Designing an antibody Fv against gluconokinase

The target is gluconokinase from Alphaproteobacteria: MDAIVVMGVAGCGKTSVGEELARRLGWQFLEGDGFHPPENIAKMSAGIPLQDEDRWGWLDTIAAHIVLAKEAKAPVVVSCSG

The starting Fv, with heavy (H:) and light (L:) chains each numbered sequentially, is: VH: QVQLQESGPGLVKPSETLSLTCTVSGGSISKDYYDWGWIRQPPGKGLEWIGSIDRRGRTEYNPSLKSRVTISVDTSKNQFSLKMNSMTAADTAVYYCARMLKYSDEFYSTGYTYVFSYWGQGTLVTVSS VL: QSALTQPPSVSGAPGQRVAISCTGSSAVDLESIGVHWYQQLPRTAPKLLIYGNDHRMSGVPDRFSGSQSGTSASLVITGLQPEDEADYFCQSADDSTDAEVFGTGTKVTVL

Predicted structure:
């Protein structure tokens, strides 16, 4: 098993669960919400909801980090908002 | 395991167009979340990124080469290609294709770079009259 | 002028430690973007060793390590071995043009 993705709405405790899971497994932890591109950050800061089209680049970045972790044999828990 | 192989002519005359193809095996250009790139290395010198293409055909180019470079993808053949116009002796180099992965260093990062995770073996292109 | 500068060469005897610096110009913000390292053995393609400053790829010996501080990154090889004789390139991105940039390259010679 190379990755676990912990998903939930903002504020649901997914980061705390993901960090504890990574600790128990001895795996890395990645905060998936931290990979949003600047345009998404700008929208959220202005109170503008993201659309599905805004999320594809963000999800591609998360997937790339999971692939790199797999190829480095350094398994990861990733948290991200649903 | 993903493998990449360059193909094309090893000799190009000055002012002509270079055309190279990279064939991908052990992976799928249309289904995978990778970008695909071209890099060159003049003999005895360093590496220069030429450009990249994603599965939807969107390209990025090195600004220094952009005016004469076109990268394209053929998902039905699982291939991507490089065309470079107006070749000169300065363009003599080993040309590599590579799989590229977008990488952000830190949480809430404002920048990104690509990781060139798998490379083809390279093909020498000589520009000579 | 290269955006990522490396020493042209470093050398060491077997068992010794060598370090390869990679210094970014103002156009390359290594603190924000990160640095990747590649080994190129003679007459072969480059091979990814380390991504994101310090993450070793599978199969890379732990005597290879990377770090980043300020405007510079470093690749360190401890316990230098004859098979480490190669060219080493750092790589990042130019923030102003979004171009990927490779360092000038360093030849490691094992004495």
């Amino acid at each position: 098993m190379d990755a676990i993705v912990v998903m939930g709405v903002a504020g649901c405790g997914k980061t705390s669960v993901g960090e504890e899971l990574a600790r128990r497994l001895g795996w890395q932890f990645l905060e998936g919400d931290g990979f949003h591109p600047p345009e998404n950050i700008a929208k959220m800061s202005a109170g503008i909801p993201l659309q599905d089209e805004d999320r594809w680049g963000w999800l591609d970045t998360i997937a790339a980090h999971i692939v790199l972790a797999k190829e480095a044999k350094a398994p990861v828990v990733v948290s991200c908002s649903g | 395991q993903v493998q990449l192989q360059e193909s094309g002519p090893g000799l190009v005359k000055p002012s002509e167009t270079l055309s190279l193809t990279c064939t991908v095996s052990g992976g799928s250009i249309s289904k995978d979340y990778y970008d695909w790139g071209w890099i060159r290395q003049p003999p005895g010198k360093g590496l220069e990124w030429i450009g990249s293409i994603d599965r939807r055909g969107r390209t990025e180019y090195n600004p220094s080469l952009k005016s004469r470079v076109t990268i394209s993808v053929d998902t039905s053949k699982n291939q991507f290609s490089l065309k470079m116009n107006s070749m000169t002796a300065a363009d003599t180099a080993v040309y590599y294709c590579a799989r590229m992965l977008k990488y952000s260093d830190e949480f809430y990062s404002t920048g990104y770079t690509y990781v060139f995770s798998y490379w083809g073996q390279g093909t020498l292109v000589t520009v000579s009259s | 002028q290269s955006a990522l500068t490396q020493p042209p060469s470093v050398s060491g005897a077997p068992g010794q430690r060598v370090a390869i610096s990679c210094t970014g110009s103002s156009a390359v913000d290594l603190e924000s973007i990160g640095v990747h390292w590649y080994q190129q053995l003679p007459r072969t393609a480059p091979k990814l060793l380390i991504y994101g400053n310090d993450h070793r790829m599978s199969g890379v010996p732990d005597r290879f390590s990377g770090s980043q501080s300020g405007t510079s990154a470093s690749l360190v090889i401890t316990g230098l071995q004859p098979e480490d004789e190669a060219d080493y390139f750092c790589q990042s991105a130019d923030d102003s043009t979004d171009a990927e940039v490779f360092g000038t390259g360093t030849k490691v010679t094992v004495l």

Every structure and effect described here is a prediction, and none rests on a binding measurement.

1. What happens with V to Y at position H:115, in CDR-H3? The mutant comes out far behind in the prediction, and the starting design remains the current lead. The valine packs against target L68, whereas the tyrosine mutant has no reliable docking arrangement. A large ring probably does not fit beside this helix.

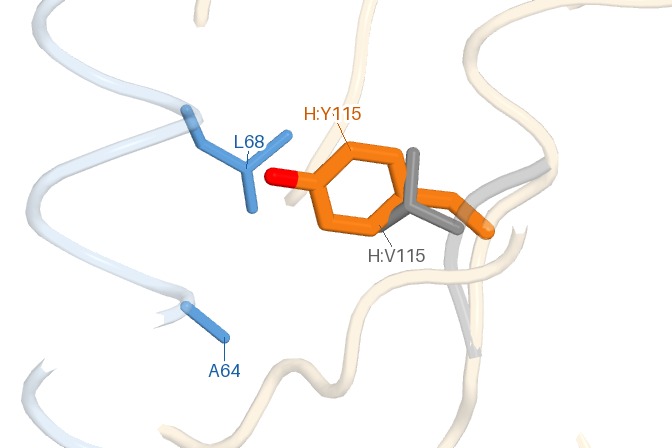
V to Y at H:115, overlaid on the earlier pose near target A64 and L68, with the old side chain gray, the new one orange and target residues blue. In every panel, a dashed line is a polar contact in that particular model; some don't hold up in repeat predictions, and the text doesn't count them.

2. How does F to Y at position H:107, also in CDR-H3, fare? It is computed to be favorable and becomes the current lead. Phenylalanine rests against target E31 and G34. Tyrosine keeps both, adds L30 and F35, and hydrogen-bonds to the E31 backbone, so a ring with a polar tip seems to suit this site. H:Y108 and H:T110 also reach target D33 and P38, while H:Y118 loosens from E71.

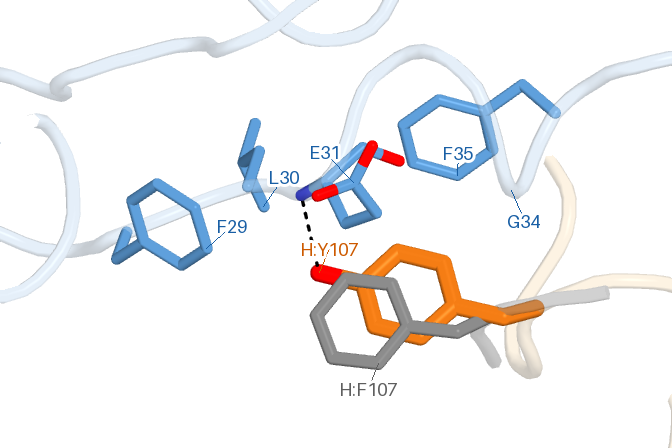
F to Y at H:107, with target L30, E31, G34 and F35.

3. What about R to L at position H:56 together with R to Y at position L:56, each in its chain's second CDR? This mutant is less likely to bind, by the model, and is dropped. The heavy-chain arginine only grazes target W56, and leucine makes no lasting contact; either residue at L:56 merely brushes target A72. Losing two positive charges near an acidic target may matter, but the contacts offer little explanation.

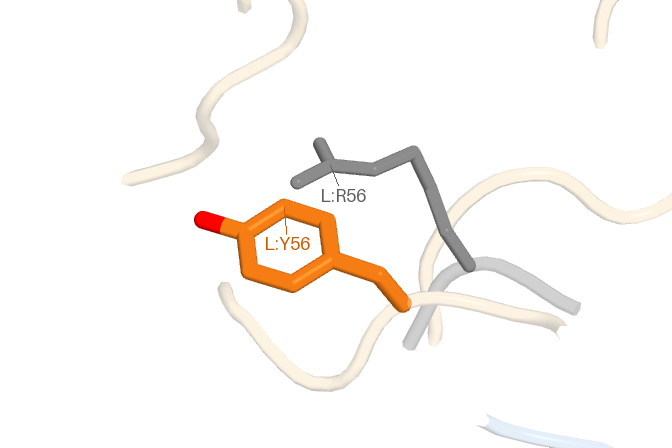
R to Y at L:56, with no target residue near enough to draw.

4. Does E to Q at position H:106, in CDR-H3, make a difference? The prediction is about level, so the current lead stays. Glutamate has no stable contact, while glutamine lies against target L30 and F35 and hydrogen-bonds to the E31 backbone. However, H:Y107 loses that same bond and its packing on E31 and G34, so the neighbors appear simply to trade roles.

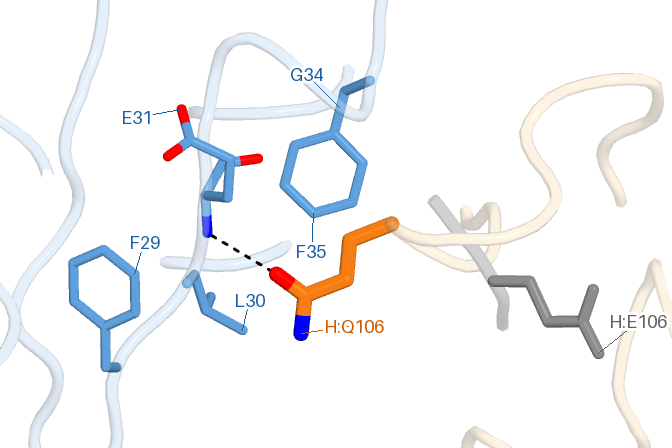
E to Q at H:106, with target L30, E31, G34 and F35.

5. And H to Q at position L:55, in CDR-L2? The substitution is computed to be neutral and is not kept. Both polar side chains only skim target Q28, which suggests that little depends on them.

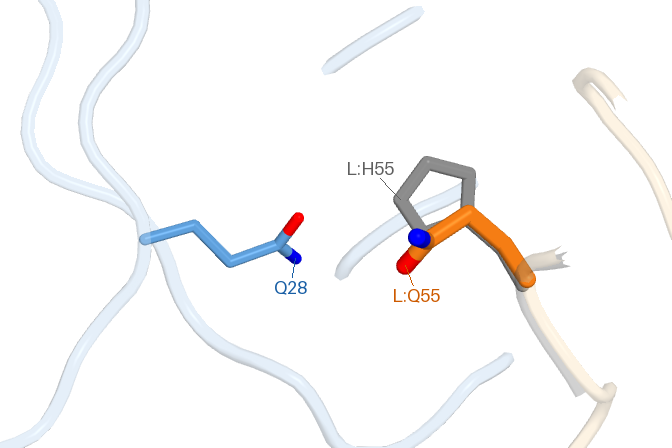
H to Q at L:55, beside target Q28.

6. What follows from S to W at position L:58, in the same loop? The mutant falls behind in the prediction and is set aside. Serine packs against target A72 and K73, and its backbone hydrogen-bonds to that of E71. Tryptophan retains the packing but loses the bond, and H:Y108 leaves target D33. The bulky ring may displace the loop at this helix end without offering anything in return.

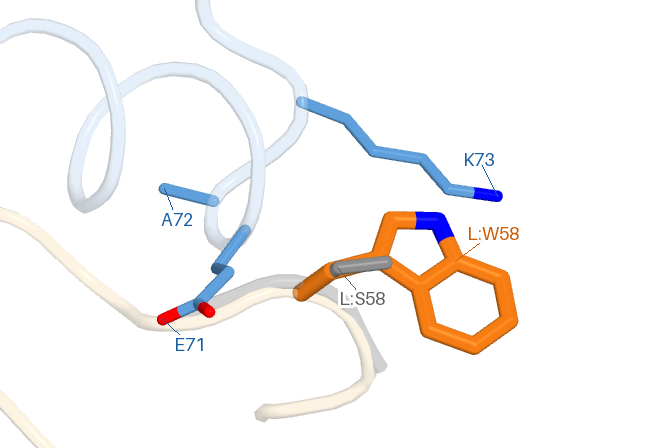
S to W at L:58, with target E71, A72 and K73.

7. How do T to N at position H:110 and Y to R at position H:118 work together in CDR-H3? The pair is computed to be unfavorable and is discarded. Arginine turns a glancing contact with target E71 into a salt bridge, but asparagine gives up threonine's packing on P38. The binder shifts: H:Y108 gains target F35 and T61, while H:S104 and H:Y107 lose their hydrogen bonds to H65 and E31. These losses may outweigh the bridge, though neither substitution can be singled out.

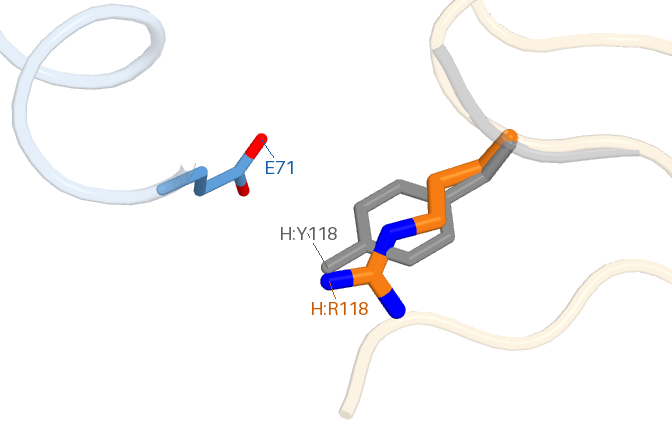
Y to R at H:118 near target E71, with the old binder overlaid on the new pose.

8. What does R to K at position H:56 do? By the model, binding is about as likely as before, and arginine stays. Its faint contact with target W56 disappears with lysine, so that contact seems dispensable, at least when the positive charge remains.

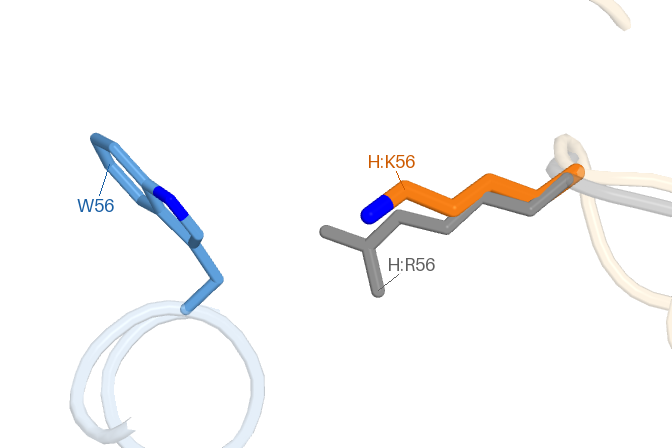
R to K at H:56, near target W56.

9. Where does Y to I at position H:103, in CDR-H3, leave the design? It comes out roughly even in the prediction and is not adopted. Tyrosine leans on target H65, and isoleucine spreads across A64, H65 and L68. H:Y112 and L:H55 gain hydrogen bonds to the target's F35 backbone and Q28 respectively, while H:Y108 loses D33. This helix face apparently accepts a branched hydrophobic side chain as readily as a ring.

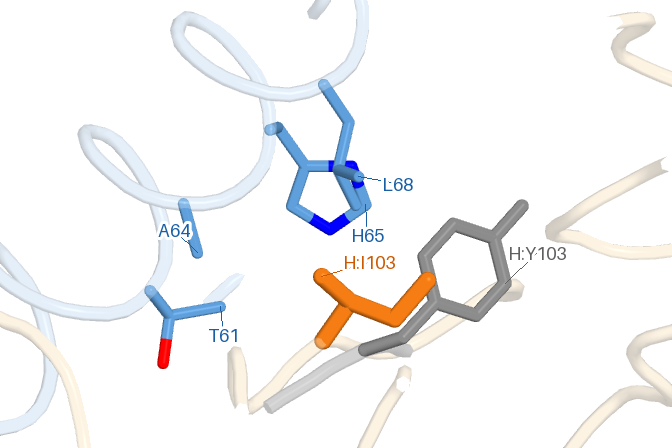
Y to I at H:103, with target T61, A64, H65 and L68.

10. What comes of D to Y at position H:35, in CDR-H1, with S to Q at position H:104, in CDR-H3? The mutant is more likely to bind, by the model, and both substitutions enter the current lead. Aspartate has no regular partner, whereas tyrosine hydrogen-bonds to target D60 and removes a negative charge from its vicinity. Glutamine keeps serine's backbone hydrogen bond to target H65, adds one to the G34 backbone and packs against F35, although H:Y108 loses D33. Either substitution, or both, could account for the gain.

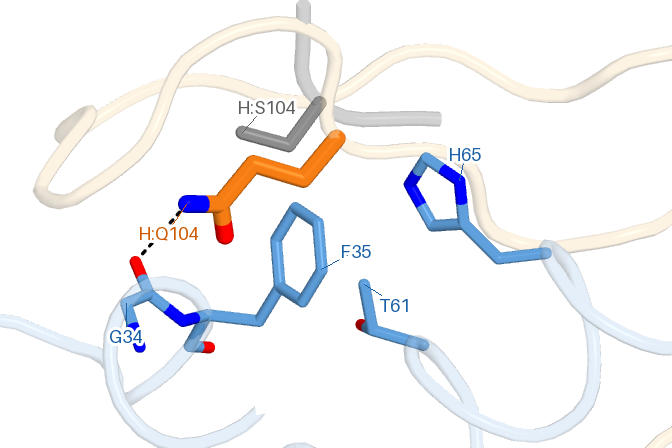
S to Q at H:104, with target G34, F35, T61 and H65.

11. How does Q to T at position H:104 compare? The computed result is essentially unchanged, and glutamine is retained. The shorter threonine loses the hydrogen bond to target G34 but preserves the F35 packing and the backbone bond to H65. The G34 bond therefore looks optional.

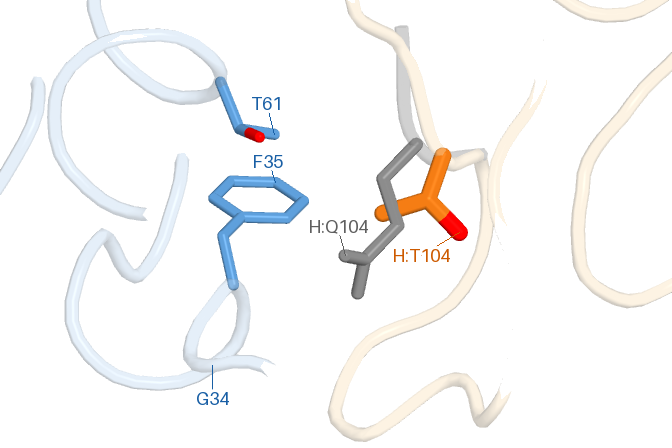
Q to T at H:104, with target G34, F35 and T61.

12. What is the effect of Y to K at position H:107 plus S to K at position H:109? The prediction puts this mutant behind, and neither substitution is kept. Neither lysine settles on the target, so the tyrosine's contacts with E31, G34 and F35 vanish, as does the serine's slight touch on P38. H:Y108 loses its backbone bond to target G34 and its packing on I41, and H:T110 leaves P38; only H:E106 gains, against L30. Flexible, charged side chains probably anchor this loop poorly, despite the acidic target residues nearby.

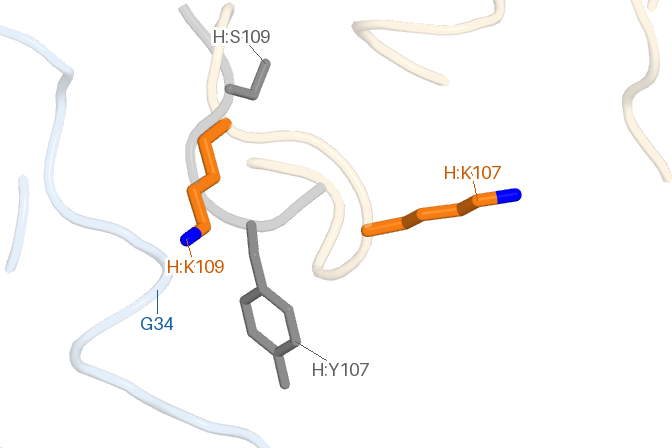
Y to K at H:107 and S to K at H:109 near target G34, with the old binder overlaid on the new pose.

13. What if Y to F at position H:103 accompanies S to D at position L:58? The combination is computed to be neutral, leaving the current lead in place. Phenylalanine covers target H65 and L68 just as tyrosine does here. Aspartate keeps the packing on target A72 and K73 and, like tryptophan earlier, loses the backbone bond to E71, but it forms a salt bridge with K73 that may compensate.

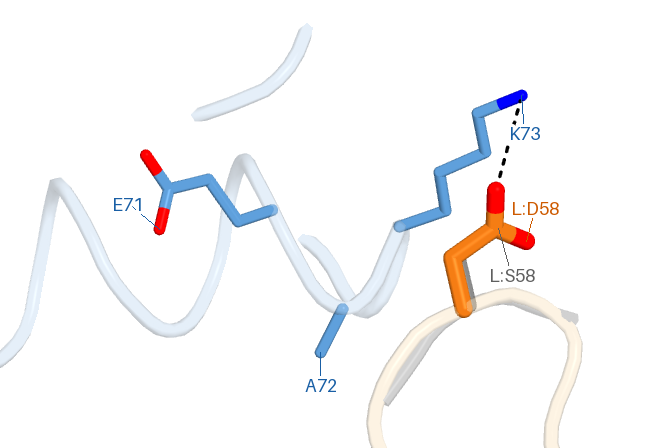
S to D at L:58, with target E71, A72 and K73.

14. Does Y to M at position H:34, in CDR-H1, change anything? The mutant ties in the prediction and is not carried forward. Methionine nestles against target V67, which the tyrosine only grazes, but H:Y103 loses target L68. One hydrophobic contact seems to replace another.

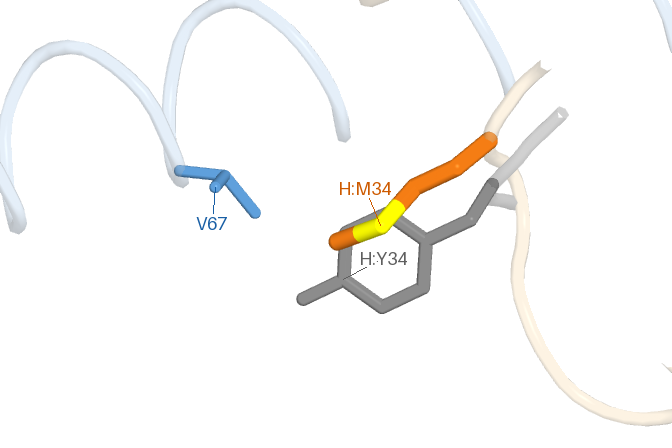
Y to M at H:34, beside target V67.

15. What about Q to V at position H:104? The model finds binding about equally likely, so glutamine stays. Valine gives up the bond to target G34, keeps the H65 backbone bond and packs against F35 and T61. Elsewhere, H:E106 takes over the bond to target E31 from H:Y107, H:Y103 leaves L68, H:Y35 loses its bond to D60, and H:D32 approaches that like-charged residue. As with threonine, retaining F35 and H65 may be enough.

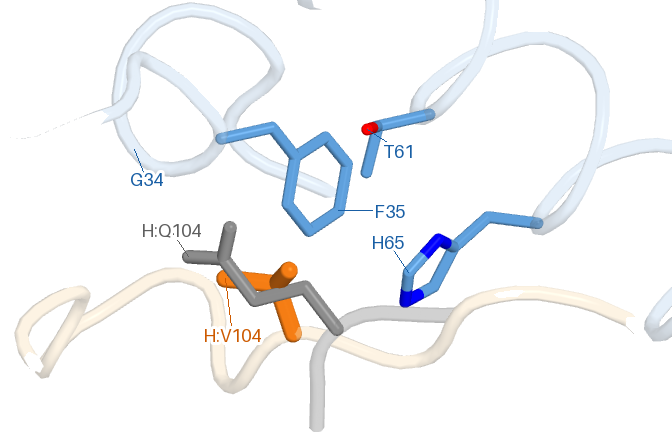
Q to V at H:104, with target G34, F35, T61 and H65.

16. How does R to S at position H:55, in CDR-H2, turn out? It comes out ahead in the prediction and joins the current lead. Neither residue holds a contact with the target, so the effect is presumably indirect. H:Y108 regains target D33 and L:M57 picks up A72, while H:Y35 loses its bond to D60. The contacts do not reveal why serine helps.

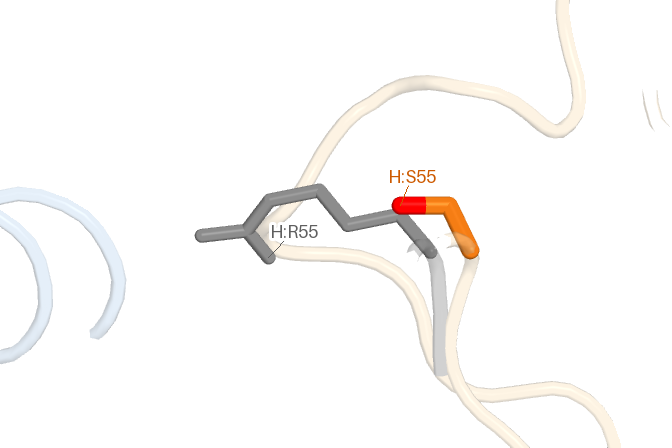
R to S at H:55, with the old binder overlaid on the new pose and no target residue near enough to draw.

17. What happens with Y to G at position H:107? This substitution is computed to be unfavorable, and tyrosine remains. Glycine loses the hydrogen bond to target E31 and the packing on E31, G34 and F35. H:E106 moves against F35, and L:M57 leaves target A72. Made alone, this change suggests that the ring matters, both as a contact surface and perhaps as a brace for the loop.

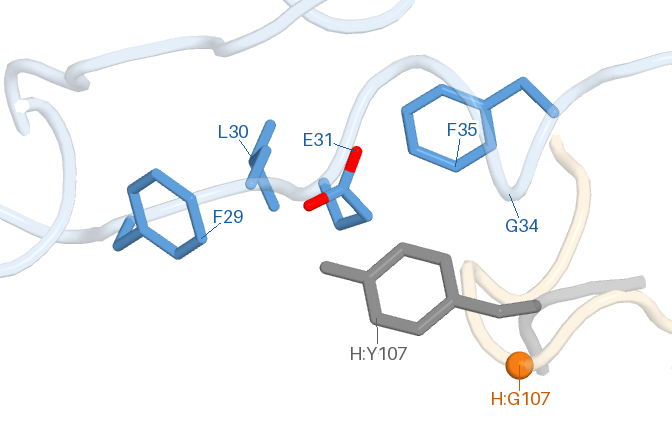
Y to G at H:107, with target L30, E31, G34 and F35.

The best design carries R to S at H:55, F to Y at H:107, D to Y at H:35 and S to Q at H:104. It comes out far ahead of the start in the prediction, with a confidently modelled interface.

Its sequence is: VH: QVQLQESGPGLVKPSETLSLTCTVSGGSISKDYYYWGWIRQPPGKGLEWIGSIDSRGRTEYNPSLKSRVTISVDTSKNQFSLKMNSMTAADTAVYYCARMLKYQDEYYSTGYTYVFSYWGQGTLVTVSS VL: QSALTQPPSVSGAPGQRVAISCTGSSAVDLESIGVHWYQQLPRTAPKLLIYGNDHRMSGVPDRFSGSQSGTSASLVITGLQPEDEADYFCQSADDSTDAEVFGTGTKVTVL

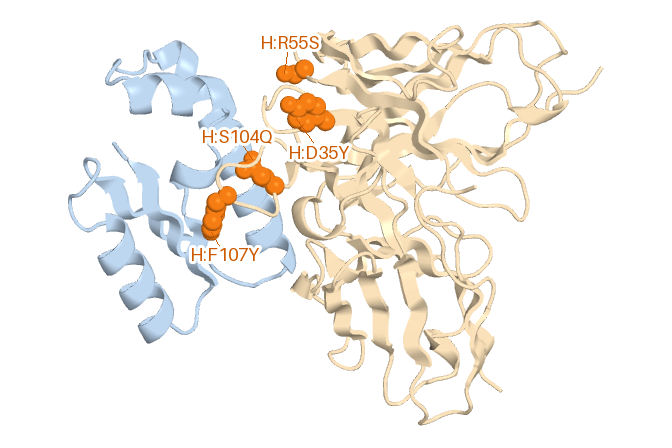
The final complex, with the target pale blue, the binder pale orange and the side chains that differ from the start as orange spheres.

The predictions favor a CDR-H3 that grips two target patches. At E31 to F35, they prefer tyrosine at H:107, supported by H:Y108 on G34 and H:T110 on nearby P38. H:104 links F35 to H65, and glutamine, threonine or valine serves there. Along the helix from A64 to L68, they favor hydrophobic packing from H:L101, a ring or isoleucine at H:103, and a compact valine at H:115.

Around the edges, the final model pairs H:R99 with target E71 and H:R56 with D60, and places a small residue at L:58 against A72 and K73. Serine is preferred to arginine at H:55, for unclear reasons. The predictions argue against bulky rings at H:115 or L:58, against removing the H:107 ring, and against gaining a salt bridge at the cost of the loop's existing contacts.